# Mutating a nanobody against a bacterial cupin protein

The target is a bacterial ChrR-like cupin domain-containing protein.

Target sequence: MSKHAVKYWNVLSESSRNRWQALEQTNGMIEQVTLSKDDATGEYTRLTRFKSGADTSSFGSDRHPYPEEIFIISGRLYDQTNKAWLEQGHYANRLPGEAHGPFFCEQECIVLEISTSKTL

Starting nanobody, numbered sequentially rather than by an antibody scheme: AVQLQASGGGFVQPGGSLRLSCAASGFKHPLKGIGWFRQAPGKEREFVSAISAIYPTSYYADSVKGRFTISRDNSKNTVYLQMNSLRAEDTATYYCARLQSIFSERYTGEEFYDVWGQGTQVTVSS

Modelled complex:
Amino acid sequence: MSKHAVKYWNVLSESSRNRWQALEQTNGMIEQVTLSKDDATGEYTRLTRFKSGADTSSFGSDRHPYPEEIFIISGRLYDQTNKAWLEQGHYANRLPGEAHGPFFCEQECIVLEISTSKTL
Amino acid sequence: AVQLQASGGGFVQPGGSLRLSCAASGFKHPLKGIGWFRQAPGKEREFVSAISAIYPTSYYADSVKGRFTISRDNSKNTVYLQMNSLRAEDTATYYCARLQSIFSERYTGEEFYDVWGQGTQVTVSS
């Protein structure tokens, strides 16, 4: 099974705001929307919105046993583990088990997050 | 050190109900997601249900959808699995486990979990 086919979709449009889901335990500061997902493999493409002043310090760093690529679509996000600001246009490929975060942003930051299966 | 304790198993007739509990100790805030797996004798451990710490959606294996309900009581740091309309094929040892990543949307593989509780036995027989 593969990610579902999606025709052209303006996910950032106002009409799409109800497709974004606030993440619990974030006080409404982080929202996410799944663009596509393969239920069999668990691979996904999604956007995460860190609202102005979002700070995930209380979560500590995170890691997971699958790879994840990210692209900063807009704004910038500070990664405390790696001690770096990730700005619009930055790309990273997080390998399985790599620590990242916690994150902080001053103004809204939107991040594209992709996890694909390990097959080519 | 985080420890998980699954409890609430027992013997029940087909059509009956049980509620399992997964209590966490030694945890640090924020809470992480919890999944339930089960293993019948001679079979591989299989995914049953999961509840996210940060997504409002719960997940269920097709075989239990509509019969089992997962829920969380954050004040007690406990996750419950309400099992209704039990069938003989639900007989298994049930395990709860904690998701490694708080932001994970992958629930079904054992590899996504980093802490496992001791099992609790559920036996459904007429």

All structures and outcomes here are computational predictions, and none is a laboratory measurement.

1. With the starting nanobody as the reference, what does p.His29Ser in CDR1 do? Prediction: little change is expected. Histidine only grazes target Gln25 and Ser58, and the smaller serine still brushes Ser58. There seems to be little here to lose, and the reference stays.

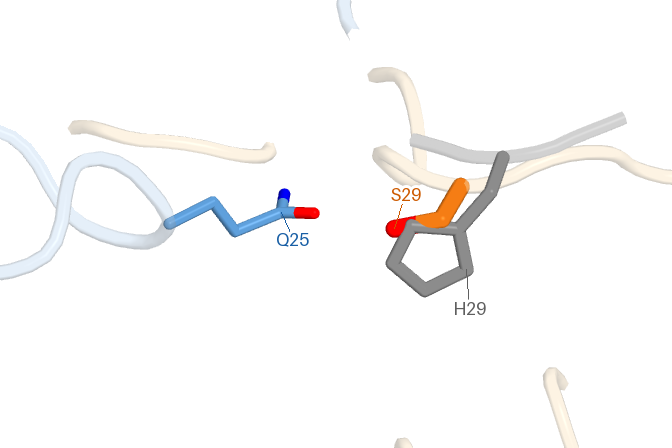
The site of p.His29Ser, with the old side chain in gray, the new one in orange and target Gln25 in blue. These views use one predicted model apiece and draw its polar contacts as dashes; the text follows the consensus of the predictions, so the two can differ.

2. What comes of adding a hydroxyl in CDR3 with p.Phe103Tyr? Prediction: the mutation should be about neutral, and it is not kept. Both rings rest against target Leu23 and Phe59. Tyrosine also reaches target Asp62, without evident benefit.

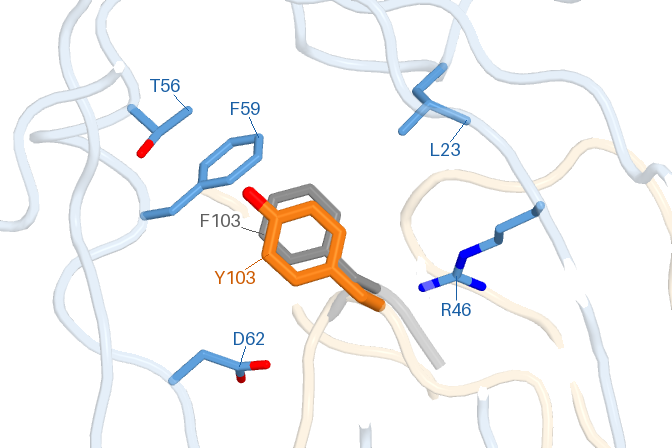
The mutation p.Phe103Tyr among target Leu23, Arg46, Phe59 and Asp62.

3. How does p.Pro56Ser in CDR2 fare? Prediction: it is expected neither to help nor to hurt. Proline lies against target Gln21, whereas serine hydrogen-bonds to it. One modest contact apparently substitutes for another, and the reference retains proline.

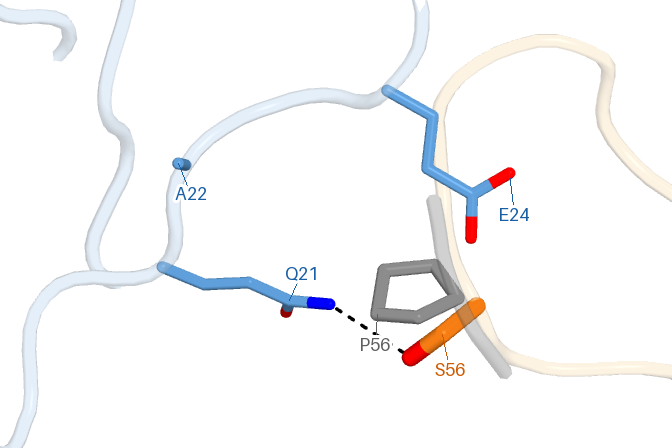
A view of p.Pro56Ser with target Gln21, Ala22 and Glu24.

4. What if p.Phe112Ile replaces a CDR3 ring with a branched side chain? Prediction: the variant comes out level with the reference, which stands. Phenylalanine covers target Pro65 and Tyr66, while isoleucine meets only Pro65. Binder Glu111 also settles against Pro65, perhaps offsetting the loss.

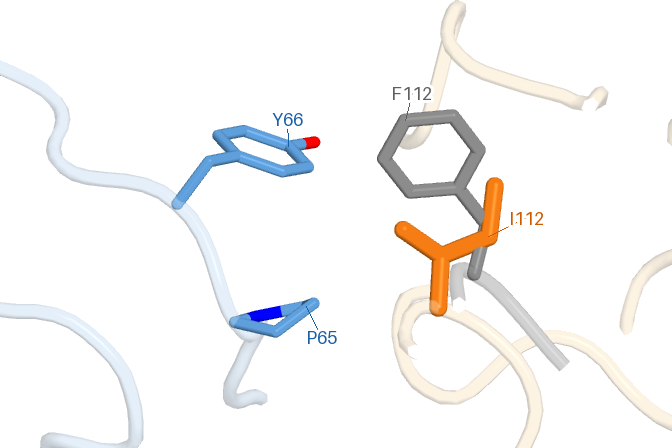
Target Pro65 and Tyr66 beside p.Phe112Ile.

5. What does a long, positive side chain do in CDR3, as in p.Ser104Arg? Prediction: it is expected to hurt, so serine stays. Serine only skims target Tyr66. Arginine presses against target Gly42 and Tyr66 and hydrogen-bonds to the backbones of Gly42 and Thr119. However, binder Ser101 loses its packing with target His64, and binder Glu105 its salt bridge to target Arg46. The new contacts may cost more than they bring.

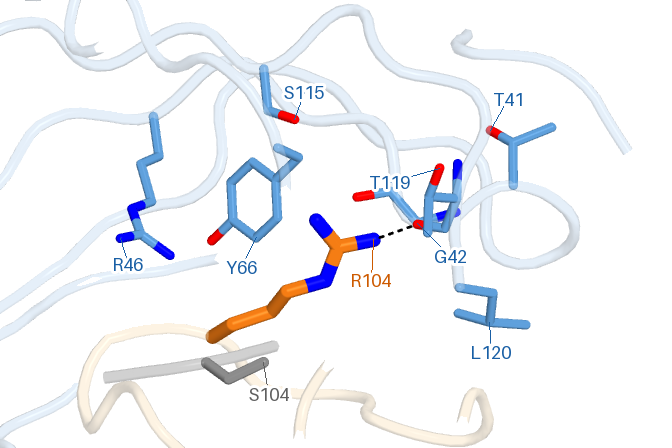
The mutation p.Ser104Arg with target Gly42, Arg46, Tyr66 and Thr119.

6. And arginine earlier in the same loop, p.Gln100Arg? Prediction: this mutation is also expected to hurt and is dropped. Glutamine lies along target Arg63, but arginine contacts target Pro65 instead, and binder Pro56 loses its contact with target Gln21. Repulsion between the two arginines is a plausible cause.

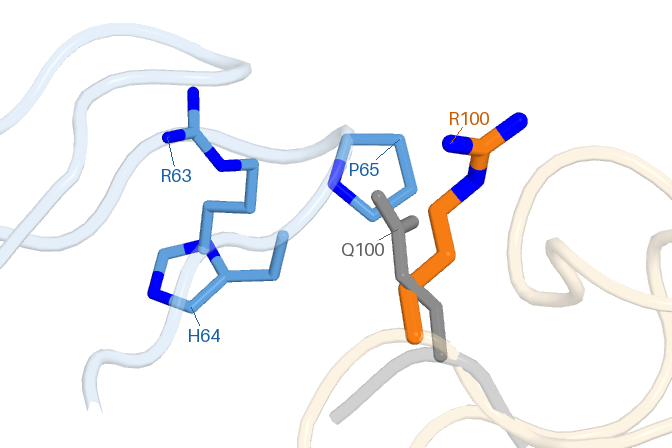
Target Arg63, His64 and Pro65 around p.Gln100Arg.

7. Does a larger hydrophobic residue in CDR1, p.Leu31Phe, make a difference? Prediction: essentially none, and leucine remains. Either side chain makes only glancing contact with target Gln25, so the added bulk finds no new surface to cover.

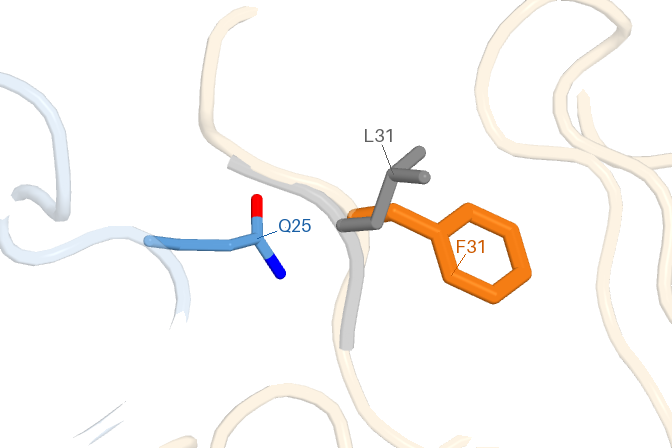
A view of p.Leu31Phe with target Gln25.

8. What follows when p.Ile54Phe puts a ring into CDR2? Prediction: binding is expected to stay much the same, and the reference is unchanged. Both residues pack against target Leu23 and share a backbone-to-backbone hydrogen bond with target Glu24. The ring trades packing against Glu24 for target Thr26 and Phe59, while binder Pro56 parts from target Gln21. This patch seems to accept different hydrophobic shapes.

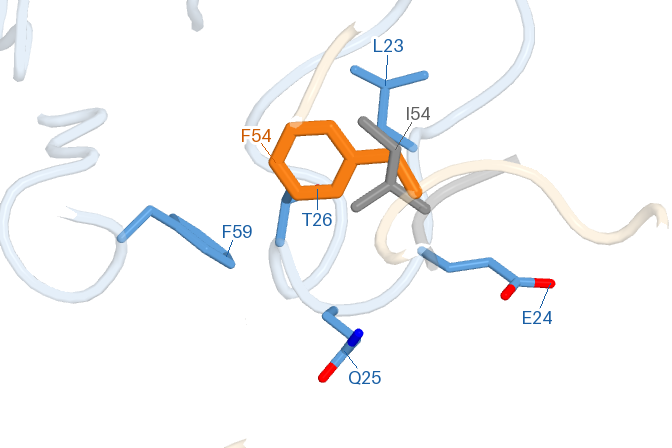
The mutation p.Ile54Phe among target Leu23, Glu24, Thr26 and Phe59.

9. What about exchanging a hydroxyl for a methyl in CDR2, with p.Thr57Val? Prediction: no real effect is expected, so threonine is retained. Neither residue makes lasting contact with the target, which probably explains the indifference.

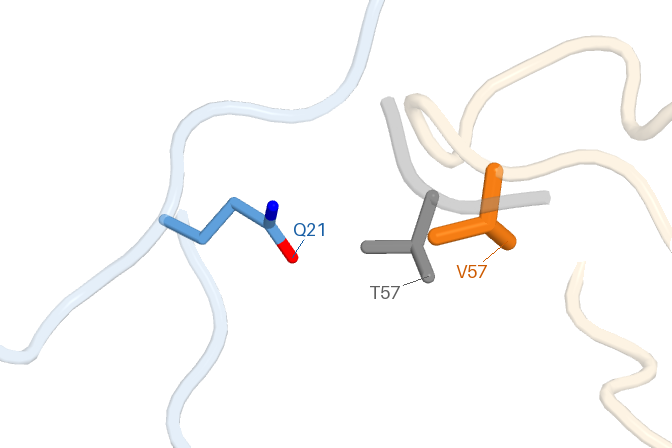
The site of p.Thr57Val, shown with target Gln21.

10. How does CDR2 respond to the polar side chain of p.Ile54Asn? Prediction: asparagine is expected to hurt and is not adopted. Isoleucine nestles against target Leu23 and Glu24, with a backbone hydrogen bond to the latter. The variant cannot be placed reliably on the target, so its contacts are unknown. Since phenylalanine is tolerated, loss of hydrophobic packing is a reasonable guess.

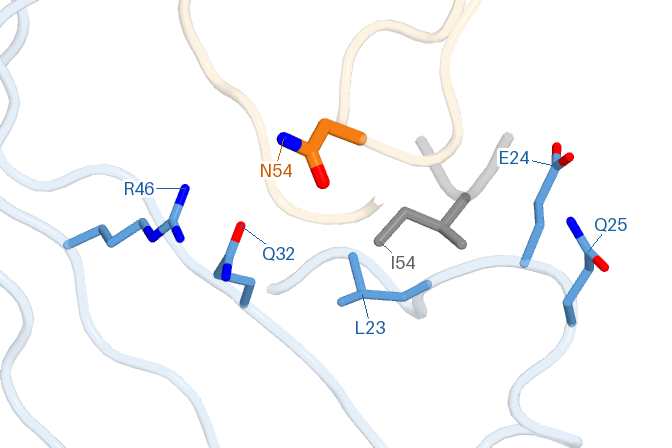
The p.Ile54Asn variant laid onto the reference pose, with target Leu23, Glu24 and Gln25.

11. What happens when p.Phe112Glu brings a negative charge into CDR3? Prediction: it is expected to help, and this variant becomes the reference. Glutamate keeps the ring's contact with target Pro65 but gives up target Tyr66, against which binder Ser104 now packs. Isoleucine also leaves Tyr66 and gains nothing, so removing the ring is unlikely to be the whole reason. A polar residue may suit this spot better, but no salt bridge appears, and the contacts do not fully explain the gain.

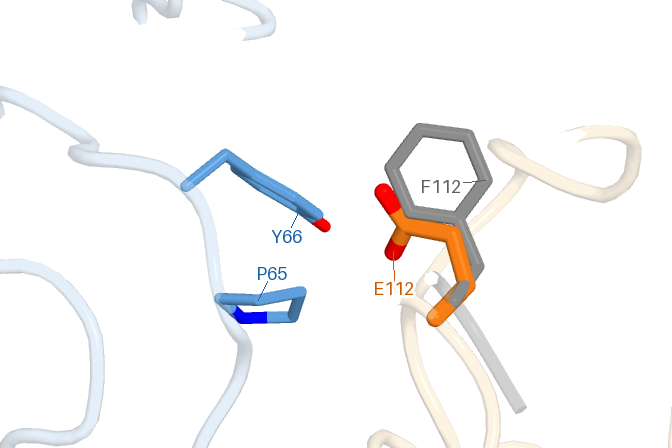
The mutation p.Phe112Glu beside target Pro65 and Tyr66.

12. With Glu112 in place, what does trimming one carbon from CDR3 by p.Ile102Val do? Prediction: the result is about even, and isoleucine stays. Valine preserves both the packing against target Phe59 and the hydrogen bond from its own backbone to target Asp62. Binder Ile54 also picks up Phe59. The extra carbon appears dispensable.

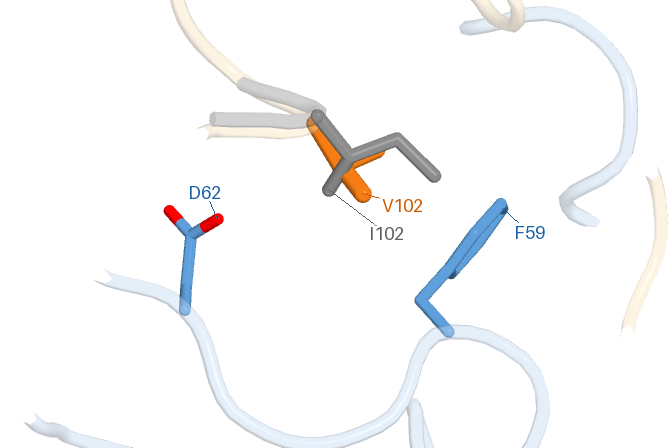
Target Phe59 and Asp62 next to p.Ile102Val.

13. What is the effect of a larger aromatic residue in CDR2, p.Tyr55Trp? Prediction: it is expected to hurt badly, and the reference holds. Tyrosine sits against target Leu23 and Gln32 and hydrogen-bonds to Gln32. With tryptophan, no dependable arrangement of the complex emerges. Its double ring may be too bulky, and it lacks tyrosine's hydroxyl, but this step cannot separate those explanations.

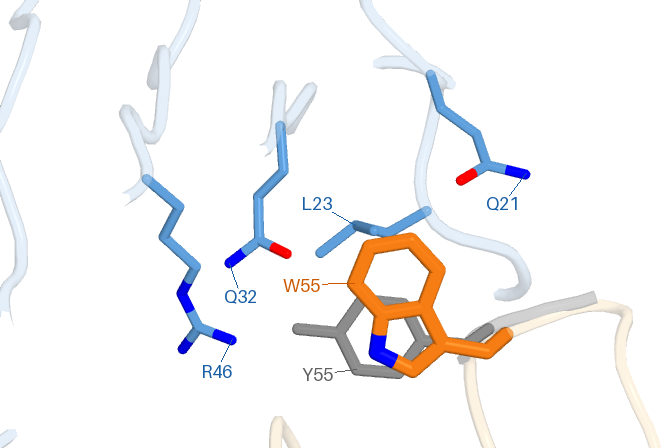
A view of p.Tyr55Trp with target Gln21, Leu23, Gln32 and Arg46.

14. What does replacing the CDR1 proline through p.Pro30Lys do? Prediction: it is expected to help greatly, and it joins Glu112 in a new reference. Proline packs against target Phe59. Lysine keeps that contact and adds both packing and a backbone-to-backbone hydrogen bond with target Ser58. Nearby, binder Lys32 now leans on Phe59, hydrogen-bonds to the backbone of target Ser61 and forms a salt bridge with target Asp62, although binder Phe103 leaves Phe59. Proline restricts the backbone and has no amide hydrogen to donate, so its removal may let the loop settle onto the target. Whether lysine itself is needed remains untested.

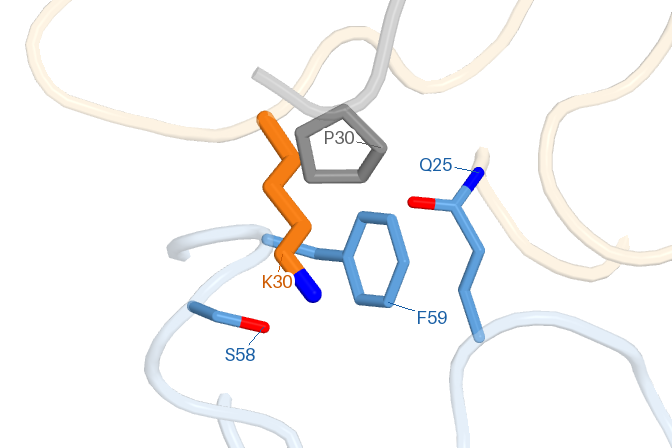
The mutation p.Pro30Lys with target Gln25, Ser58 and Phe59.

15. Against this reference, how does the smaller side chain of p.Ile54Val fare in CDR2? Prediction: it should make little difference, and it is not carried forward. Valine, like isoleucine, touches target Leu23, Glu24 and Phe59 and keeps the backbone bond with Glu24. Binder Gln100 gains a backbone-to-backbone hydrogen bond with target Arg63, while binder Lys32 loses its salt bridge to target Asp62. These shifts may roughly cancel.

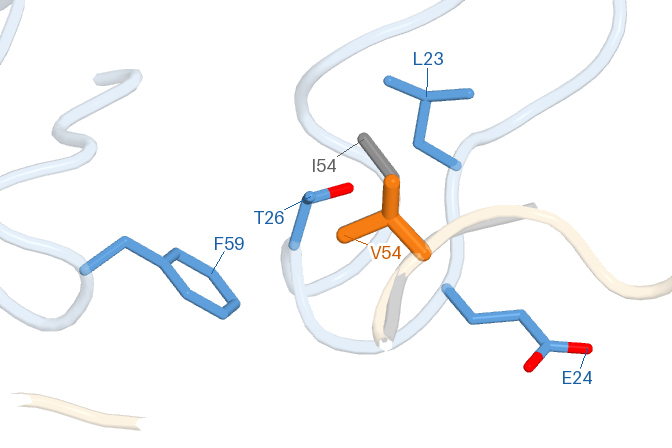
Target Leu23, Glu24, Thr26 and Phe59 around p.Ile54Val.

16. What if p.Phe103Lys exchanges a CDR3 ring for a positive charge? Prediction: the exchange is expected to hurt, so phenylalanine stays. In this reference the ring lies among target Leu23, Ile30 and Phe50. Lysine keeps the hydrogen bond from its backbone to target Arg46 but abandons that hydrophobic cluster. It forms a salt bridge with target Glu68 and a hydrogen bond with target His100, close to the positive charge of target Arg94. Elsewhere, binder Lys30 and Glu105 gain polar contacts, while binder Lys32, Ala53 and Ile54 each lose a packing contact. The new bonds probably fail to repay the lost packing and the repulsion.

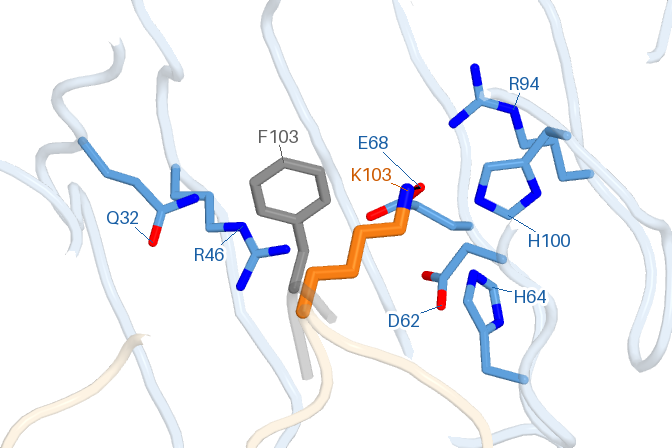
The mutation p.Phe103Lys among target Arg46, Glu68, Arg94 and His100.

The best design overall comes from step 14 and carries p.Pro30Lys and p.Phe112Glu. Together they are expected to help greatly relative to the start, and the interface is modelled with confidence.

Final sequence: AVQLQASGGGFVQPGGSLRLSCAASGFKHKLKGIGWFRQAPGKEREFVSAISAIYPTSYYADSVKGRFTISRDNSKNTVYLQMNSLRAEDTATYYCARLQSIFSERYTGEEEYDVWGQGTQVTVSS

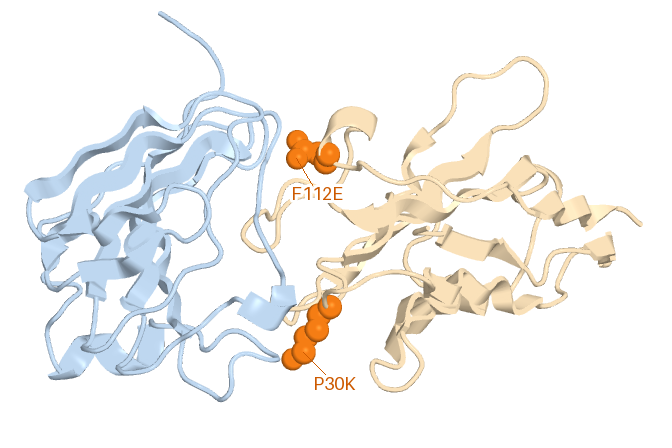
The whole final complex, with the target in pale blue, the binder in pale orange and the side chains of binder Lys30 and Glu112 as orange spheres.

What, then, does this target want from a binder? In CDR1, the predictions favor a loop that lies along target Ser58 to Asp62, with binder Lys30 offering a backbone hydrogen bond and Lys32 a complementary charge. In CDR2, they favor a hydrophobic residue at position 54 against target Leu23, where isoleucine, valine and phenylalanine all serve, and tyrosine at 55 to bond with target Gln32.

In CDR3, they favor glutamine at 100 beside target Arg63, isoleucine or valine at 102 against target Phe59, an aromatic ring at 103 and a small serine at 104. At 112, beside target Pro65, glutamate does better than either hydrophobic residue tried. Binder Arg72, Ser101 and Arg106 also make polar contacts in both the starting and final models, though no step tests them.

The mutations tried at binder positions 29, 31, 56 and 57 matter little. The predictions argue against asparagine at 54, arginine at 100 or 104, lysine at 103 and, above all, tryptophan at 55.